# Recognition of a helix and strand on a bacterial monooxygenase

An arginine projected from a helix of the target, an antibiotic biosynthesis monooxygenase from Alphaproteobacteria, offering a charged tip on a long aliphatic stem. Beside it, nonpolar side chains formed a patch reaching to a neighboring strand. A 71-residue minibinder was modelled against this site.

Target sequence: MTTFRNAFAGALIAASPVAADVTLINLFEVPPGREAETLEAWGAARTFLSGEPGYIDTTLHRALDPEARYTFINVAHWESAEDFTRAIRRMHAAGVFPQIEGVVINPALYRAMRRDGAE

Starting binder: MSESESVRRLKEFLRYFMERENSSPEPDELMEEVLGDEEADEEDIERVLDALEDAYGLKYLQIFFNFFFNQ

Folding the sequences together gives this model.
């Protein structure tokens, strides 16, 4: 490999980073029997939020262990914290994501800090 | 939820916010002003919410989620 400079230039062209400016990670504590309601509420929220400025994508994860504390983990990408905050306020004002008895959400915004391995 | 109920819930949120984030910048004065205004409507409160978001950023989100989604 004799062209490290050109390799970095090629990486610039090959892929604009798909990572958002911020990442929402939301950990769902879901009591037994509330999974379907939680998925329905999540789907309604995703539908609303996907139309908002700055939305990039979201992926919902399900725990493999049925005894895991967090039944679902949502990972979403947004162009900015400001865009996300505005979208959440509008969603709440629209009444889209009701509180579900026993379900506790644990959202926070993150930025990627270190990445290791293949894409 | 009716408009009157929506205003009441938003004022409850502002009181909750003041208890958890105790600073004296301009947004705190705006919160106190709108809470004392019996004629305040949703638009008045939304302007205060905008100021809170601008001033407190991620802390605003934390408090907002705890109040509206986990209470």
């Amino acid at each position: 490999m004799t062209t490290f400079r050109n390799a970095f230039a090629g990486a610039l062209i090959a892929a604009s980073p798909v990572a958002a400016d911020v990442t929402l990670i939301n950990l769902f504590e879901v009591p037994p029997g509330r999974e379907a309601e939680t998925l329905e509420a999540w789907g309604a929220a995703r539908t609303f939020l996907s139309g908002e400025p700055g939305y990039i994508d979201t992926t919902l994860h399900r725990a493999l262990d049925p005894e895991a504390r967090y039944t679902f983990i949502n990972v979403a990408h947004w162009e900015s914290a400001e865009d996300f905050t505005r979208a959440i306020r509008r969603m709440h004002a629209a009444g889209v994501f009701p509180q579900i008895e026993g379900v506790v959400i644990n959202p926070a915004l993150y930025r990627a800090m270190r990445r290791d391995g293949a894409e | 939820m009716s408009e009157s109920e929506s205003v009441r819930r938003l004022k409850e949120f502002l009181r909750y916010f003041m208890e958890r984030e105790n600073s004296s910048p301009e947004p705190d004065e705006l919160m106190e002003e709108v809470l004392g205004d019996e004629e305040a409507d949703e638009e008045d409160i939304e302007r205060v919410l905008d100021a809170l978001e601008d001033a407190y950023g991620l802390k605003y989100l934390q408090i907002f989620f705890n109040f509206f989604f986990n209470q």

Binder helix 3 initially met that arginine, Arg89, with Asp50 and Glu53, while helix 4 covered target Phe84, Ile88, Ile105 and Pro107. Each design was made from, and compared with, the best so far, called the parent. All structures and effects described here came from calculation, and none from experiment.

## 1. p.Glu53Gln

The mutation p.Glu53Gln left predicted binding about the same and was not kept. Glutamine still lay against target Thr85 and replaced the salt bridge to Arg89 with a hydrogen bond, suggesting that the charge was dispensable here.

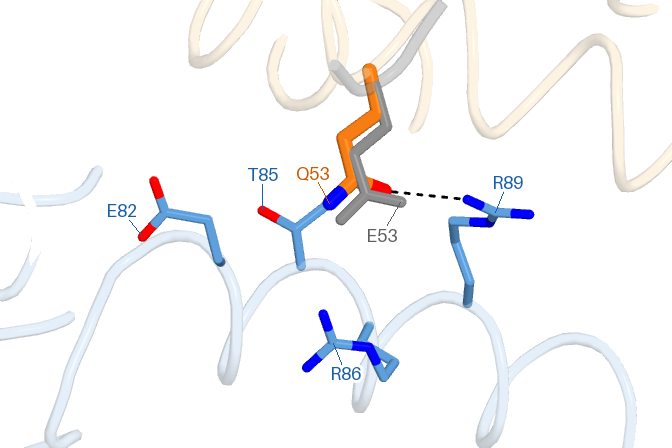
Binder p.Glu53Gln, with the old side chain gray, the new one orange, and target Glu82, Thr85, Arg86 and Arg89 blue. Only one of the repeated predictions is pictured each time, with dashes for its possible hydrogen bonds; some don't hold up in repeat predictions, and the text doesn't count them.

## 2. p.Glu53Tyr

With p.Glu53Tyr, the calculation showed no clear preference, and the parent stood. The ring rested on target Glu82 and Thr85, perhaps offsetting the loss of both the Arg89 salt bridge and binder Phe65's contact with target Ile105.

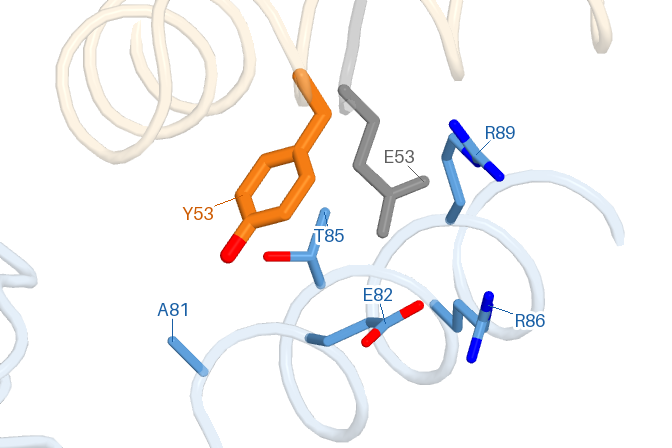
Binder p.Glu53Tyr beside target Glu82, Thr85 and Arg89.

## 3. p.Phe64Ala

The substitution p.Phe64Ala was predicted to weaken binding and was dropped. The phenyl ring had covered target Ile88, Arg89 and His92, a surface that a methyl group probably could not span. The variant could not be placed reliably.

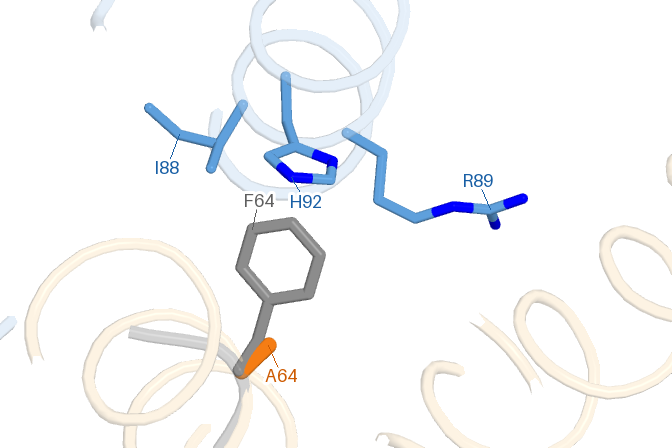
Binder p.Phe64Ala, laid onto the parent's pose, with target Ile88, Arg89 and His92.

## 4. p.Phe65Met

The design carrying p.Phe65Met was predicted to bind more tightly and became the parent. Methionine kept the contacts with target Phe84 and Pro107 but gave up Ile88 and Ile105. Binder Phe69 gained target Ile88 and Met91, while binder Leu58 left target Leu109. The slimmer, flexible side chain may have let the neighboring ring settle into the nonpolar patch.

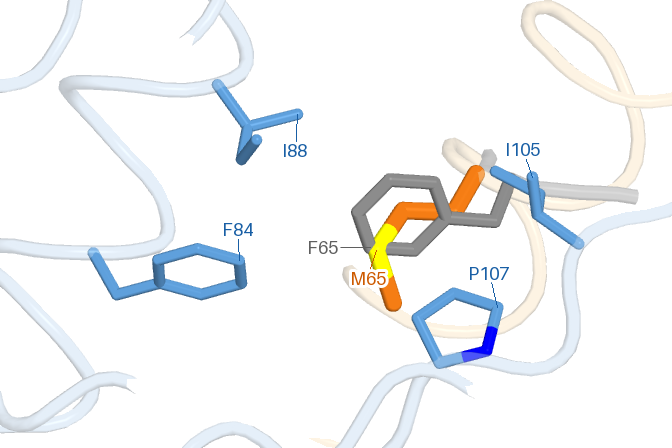
Binder p.Phe65Met among target Phe84, Ile88, Ile105 and Pro107.

## 5. p.Gln71Thr

Predicted binding was essentially unchanged by p.Gln71Thr, which was not adopted. In this parent the terminal glutamine had no stable partner, whereas threonine made a backbone hydrogen bond to target Gln99. Such a bond at a mobile chain end may be worth little.

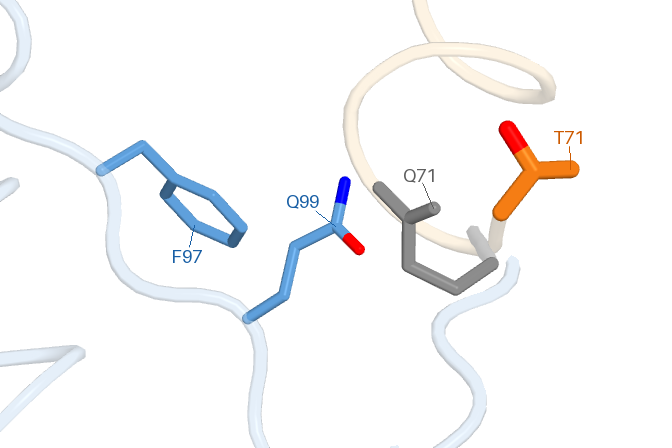
Binder p.Gln71Thr near target Phe97 and Gln99.

## 6. p.Asn70Val

The mutation p.Asn70Val was strongly disfavored by the calculation and discarded. Asparagine had touched target Ile105 and hydrogen-bonded to its backbone; the variant had no dependable placement. Valine's side chain cannot bond to a strand edge, and its branching suits helices poorly, either of which could have mattered.

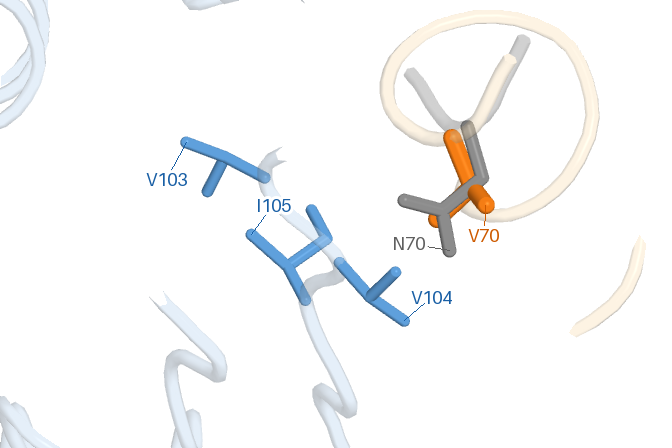
Binder p.Asn70Val alongside target Val103, Val104 and Ile105.

## 7. p.Glu46Ala

Introducing p.Glu46Ala made little difference to predicted binding, so the parent was retained. Glutamate had made a backbone hydrogen bond to target Arg89, which alanine only grazed. The acidic side chain apparently contributed little in this pose.

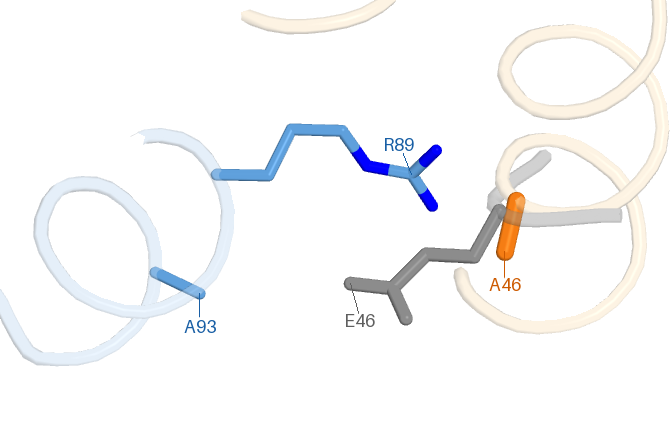
Binder p.Glu46Ala near target Arg89 and Ala93.

## 8. p.Asp50Trp

The p.Asp50Trp design was predicted to bind more weakly and was set aside. Tryptophan lay against target Arg86 and Arg89, but the salt bridge to Arg89 was gone. Binder Tyr60 and Asn70 also lost their packing against target Arg89 and Ile105, respectively. Added bulk seemed a poor exchange for the charge pair.

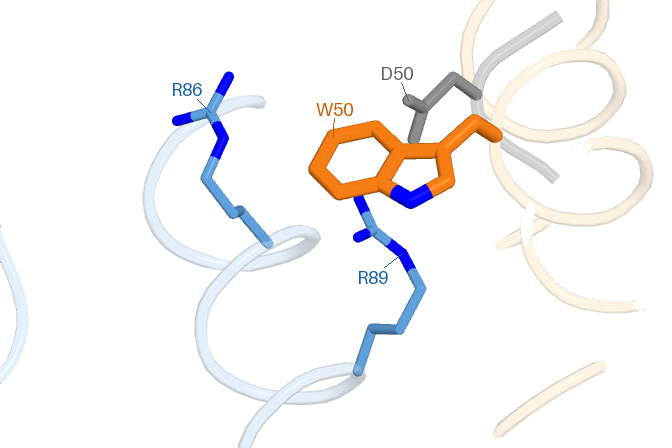
Binder p.Asp50Trp with target Arg86 and Arg89.

## 9. p.Arg47Glu, p.Glu53Met and p.Met65Leu

Together, p.Arg47Glu, p.Glu53Met and p.Met65Leu were disfavored by the calculation, and none was kept. Binder position 47 had no lasting contact before or after. Met53 retained target Thr85 and traded the Arg89 salt bridge for packing against Ala81 and Glu82. Binder Leu65, like methionine, touched target Phe84 and Pro107.

The binder shifted, bringing its Asp54 near the like-charged target Glu82 and drawing its Phe64 off target His92, among other changes. No single mutation could be blamed.

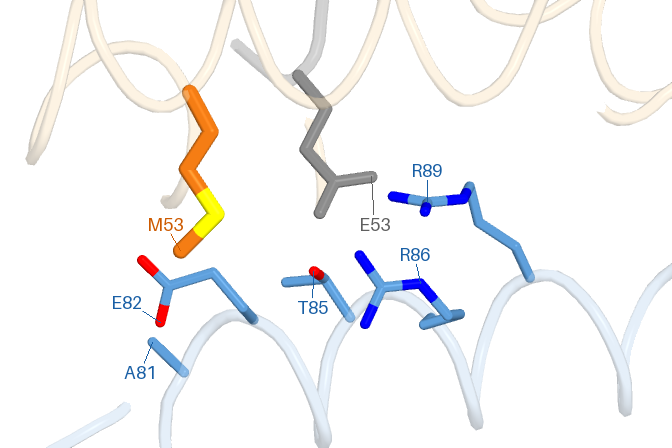
Binder p.Glu53Met beside target Ala81, Glu82, Thr85 and Arg89.

## 10. p.Phe64Ser

The change p.Phe64Ser was predicted to weaken binding and was rejected. Serine merely brushed target Thr85, abandoning the ring's contacts with Ile88, Arg89 and His92. The binder moved, and its Glu53 salt bridge and Tyr60 packing with target Arg89 disappeared. As with alanine, a small side chain seemed unable to seat helix 4.

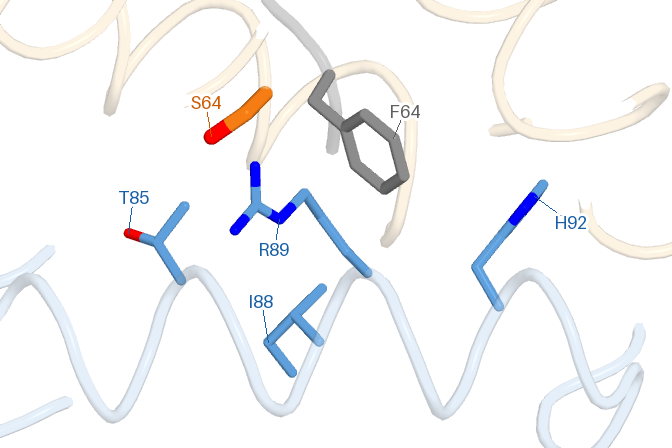
Binder p.Phe64Ser with target Thr85, Ile88, Arg89 and His92.

## 11. p.Asp50Trp, p.Glu53Leu and p.Phe64Gln

A design combining p.Asp50Trp, p.Glu53Leu and p.Phe64Gln was predicted to bind far more weakly and went no further. Its placement was uncertain. Each replaced residue had engaged target Arg89, so removing the acids and the ring together plausibly left that arginine poorly accommodated.

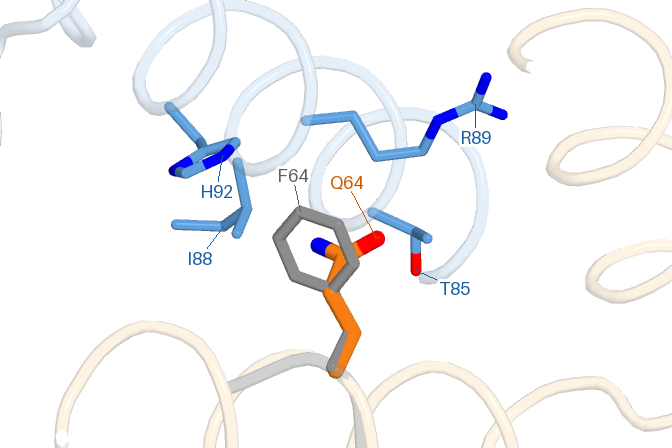
Binder p.Phe64Gln, laid onto the parent's pose, with target Thr85, Ile88, Arg89 and His92.

## 12. p.Phe69Val

For p.Phe69Val, the prediction was much weaker binding, and the parent remained. Phenylalanine had reached target Ile88, Met91, Phe97 and Ile105. No trustworthy pose emerged with valine, which was probably too short to bridge helix and strand.

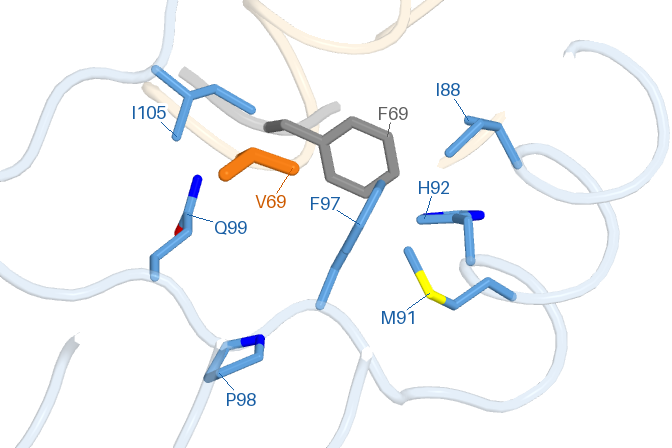
Binder p.Phe69Val among target Ile88, Met91, Phe97 and Ile105.

## 13. p.Arg9Leu, p.Met31Ala and p.Asn70Tyr

The combination of p.Arg9Leu, p.Met31Ala and p.Asn70Tyr was favored by the calculation and became the parent. On binder helix 1, Leu9 met target His92 and Ala93, where arginine had held no steady contact. Position 31, on helix 2, remained without a target partner. Binder Tyr70 packed against target Pro107 and hydrogen-bonded to its backbone, as asparagine had done at Ile105.

The pose shifted: binder Ser6 reached target Ala93, and binder Glu53 approached the like-charged target Glu82. Binder Tyr60 left target Arg89, and binder Leu61 left target Phe84 and Thr85. New nonpolar contact and a relocated strand bond may both have helped, but neither was tested alone.

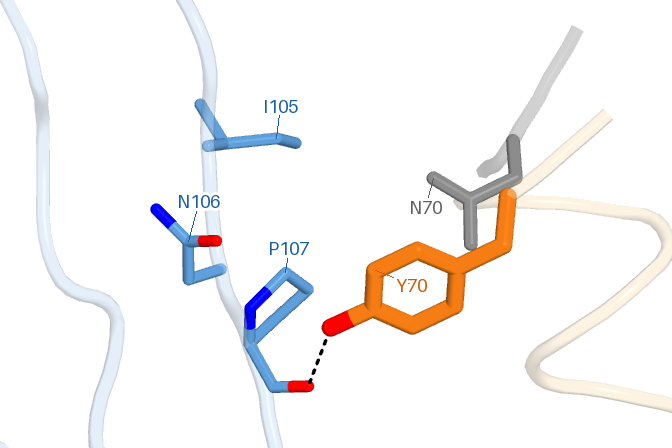
Binder p.Asn70Tyr, with the old binder laid onto the new pose, beside target Ile105, Asn106 and Pro107.

## 14. p.Glu46His

The mutation p.Glu46His was predicted to strengthen binding greatly and was carried forward. In this parent, glutamate had formed a salt bridge with target Arg89. Histidine both hydrogen-bonded to that arginine and lay against it, although binder Phe69 lost target Ile105. A flat, polar ring may have suited an arginine already paired with binder Asp50 better than another acid did.

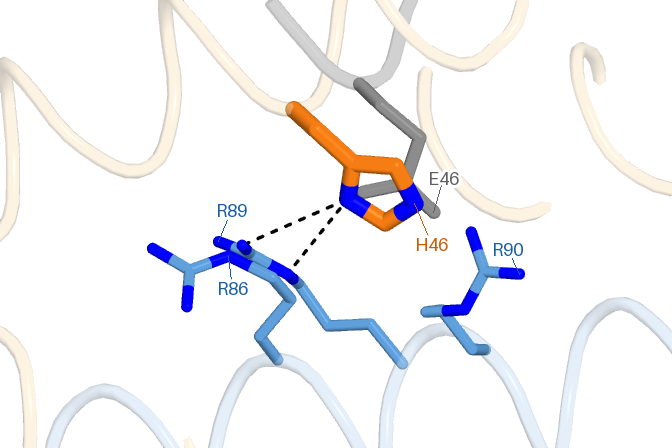
Binder p.Glu46His with target Arg86, Arg89 and Arg90.

## 15. p.Gly57Pro

The substitution p.Gly57Pro was heavily disfavored by the calculation and was dropped. Contacts did not explain this, since glycine had no persistent ones and the variant's pose was unresolved. Proline's rigid backbone may have distorted the loop between binder helices 3 and 4.

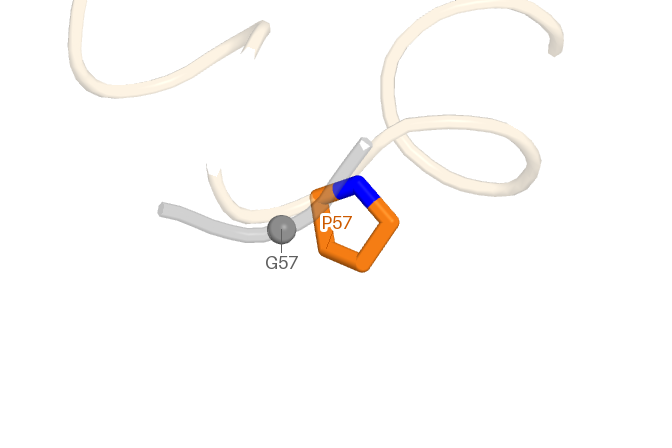
Binder p.Gly57Pro, with no target residue close enough to be drawn.

## 16. p.His46Asn

With p.His46Asn, the binder was predicted to bind much more weakly, so histidine stayed. Asparagine preserved the hydrogen bond to target Arg89 but not the packing, which suggested that histidine's advantage lay in its ring.

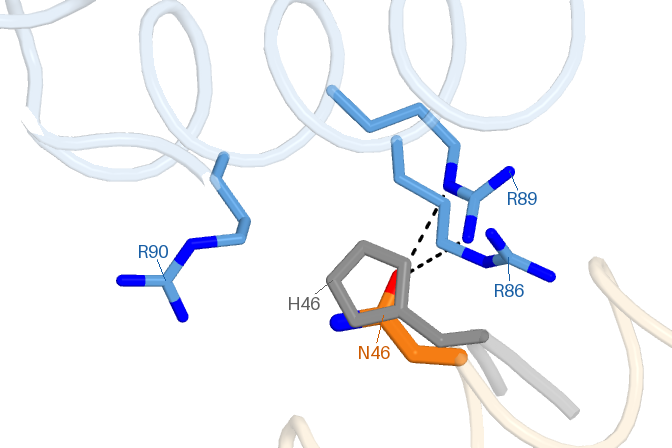
Binder p.His46Asn with target Arg86, Arg89 and Arg90.

## 17. p.Glu39Asp, p.Ile45Leu and p.Glu53Gln

Jointly, p.Glu39Asp, p.Ile45Leu and p.Glu53Gln were predicted to weaken binding greatly and were not retained. Neither binder loop position 39 nor helix 3 position 45 held a target contact, before or after. Gln53 kept the hydrogen bond to target Thr85 and the contact with Glu82, added packing on Thr85, and removed the like-charge pairing. These contacts left the decline unexplained.

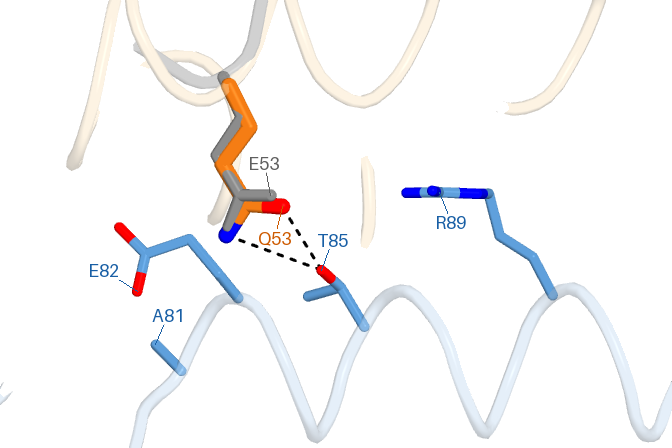
Binder p.Glu53Gln beside target Ala81, Glu82, Thr85 and Arg89.

## What the target asked of a binder

Design 14 was the best overall, predicted to bind far more tightly than the start. It carried p.Arg9Leu, p.Met31Ala, p.Glu46His, p.Phe65Met and p.Asn70Tyr.

Final binder: MSESESVRLLKEFLRYFMERENSSPEPDELAEEVLGDEEADEEDIHRVLDALEDAYGLKYLQIFMNFFFYQ

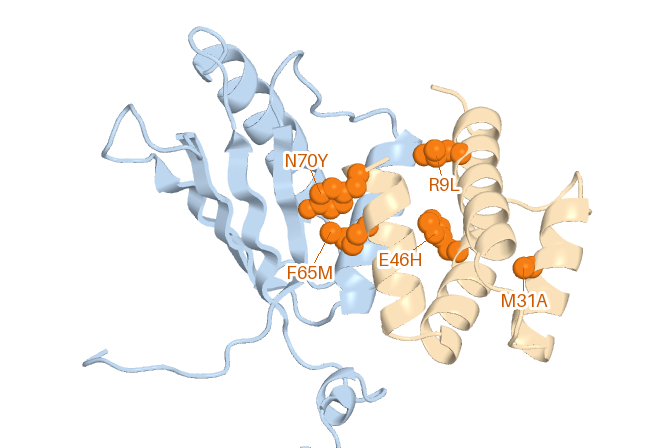
The final complex, with the target pale blue, the binder pale orange, and side chains that differ from the start as orange spheres.

The predictions favored surrounding target Arg89 with complementary binder groups: histidine at 46 for both packing and hydrogen bonding, aspartate at 50 for salt bridges that finally included target Arg86, and phenylalanine at 64 for nonpolar cover. Binder position 53 was more permissive, accepting glutamine or tyrosine singly in the starting design.

Over target Phe84, Ile88 and Pro107, they favored a flexible methionine at binder position 65 and a large ring at 69. The preferred designs also had a side chain at 70 able to hydrogen-bond to the strand backbone, although Tyr70, Leu9 and Ala31 were supported only as a set. The calculation argued against shrinking Phe64 or Phe69, exchanging Asp50 for bulk, replacing the His46 ring with an amide, placing valine at 70, or stiffening the Gly57 loop with proline.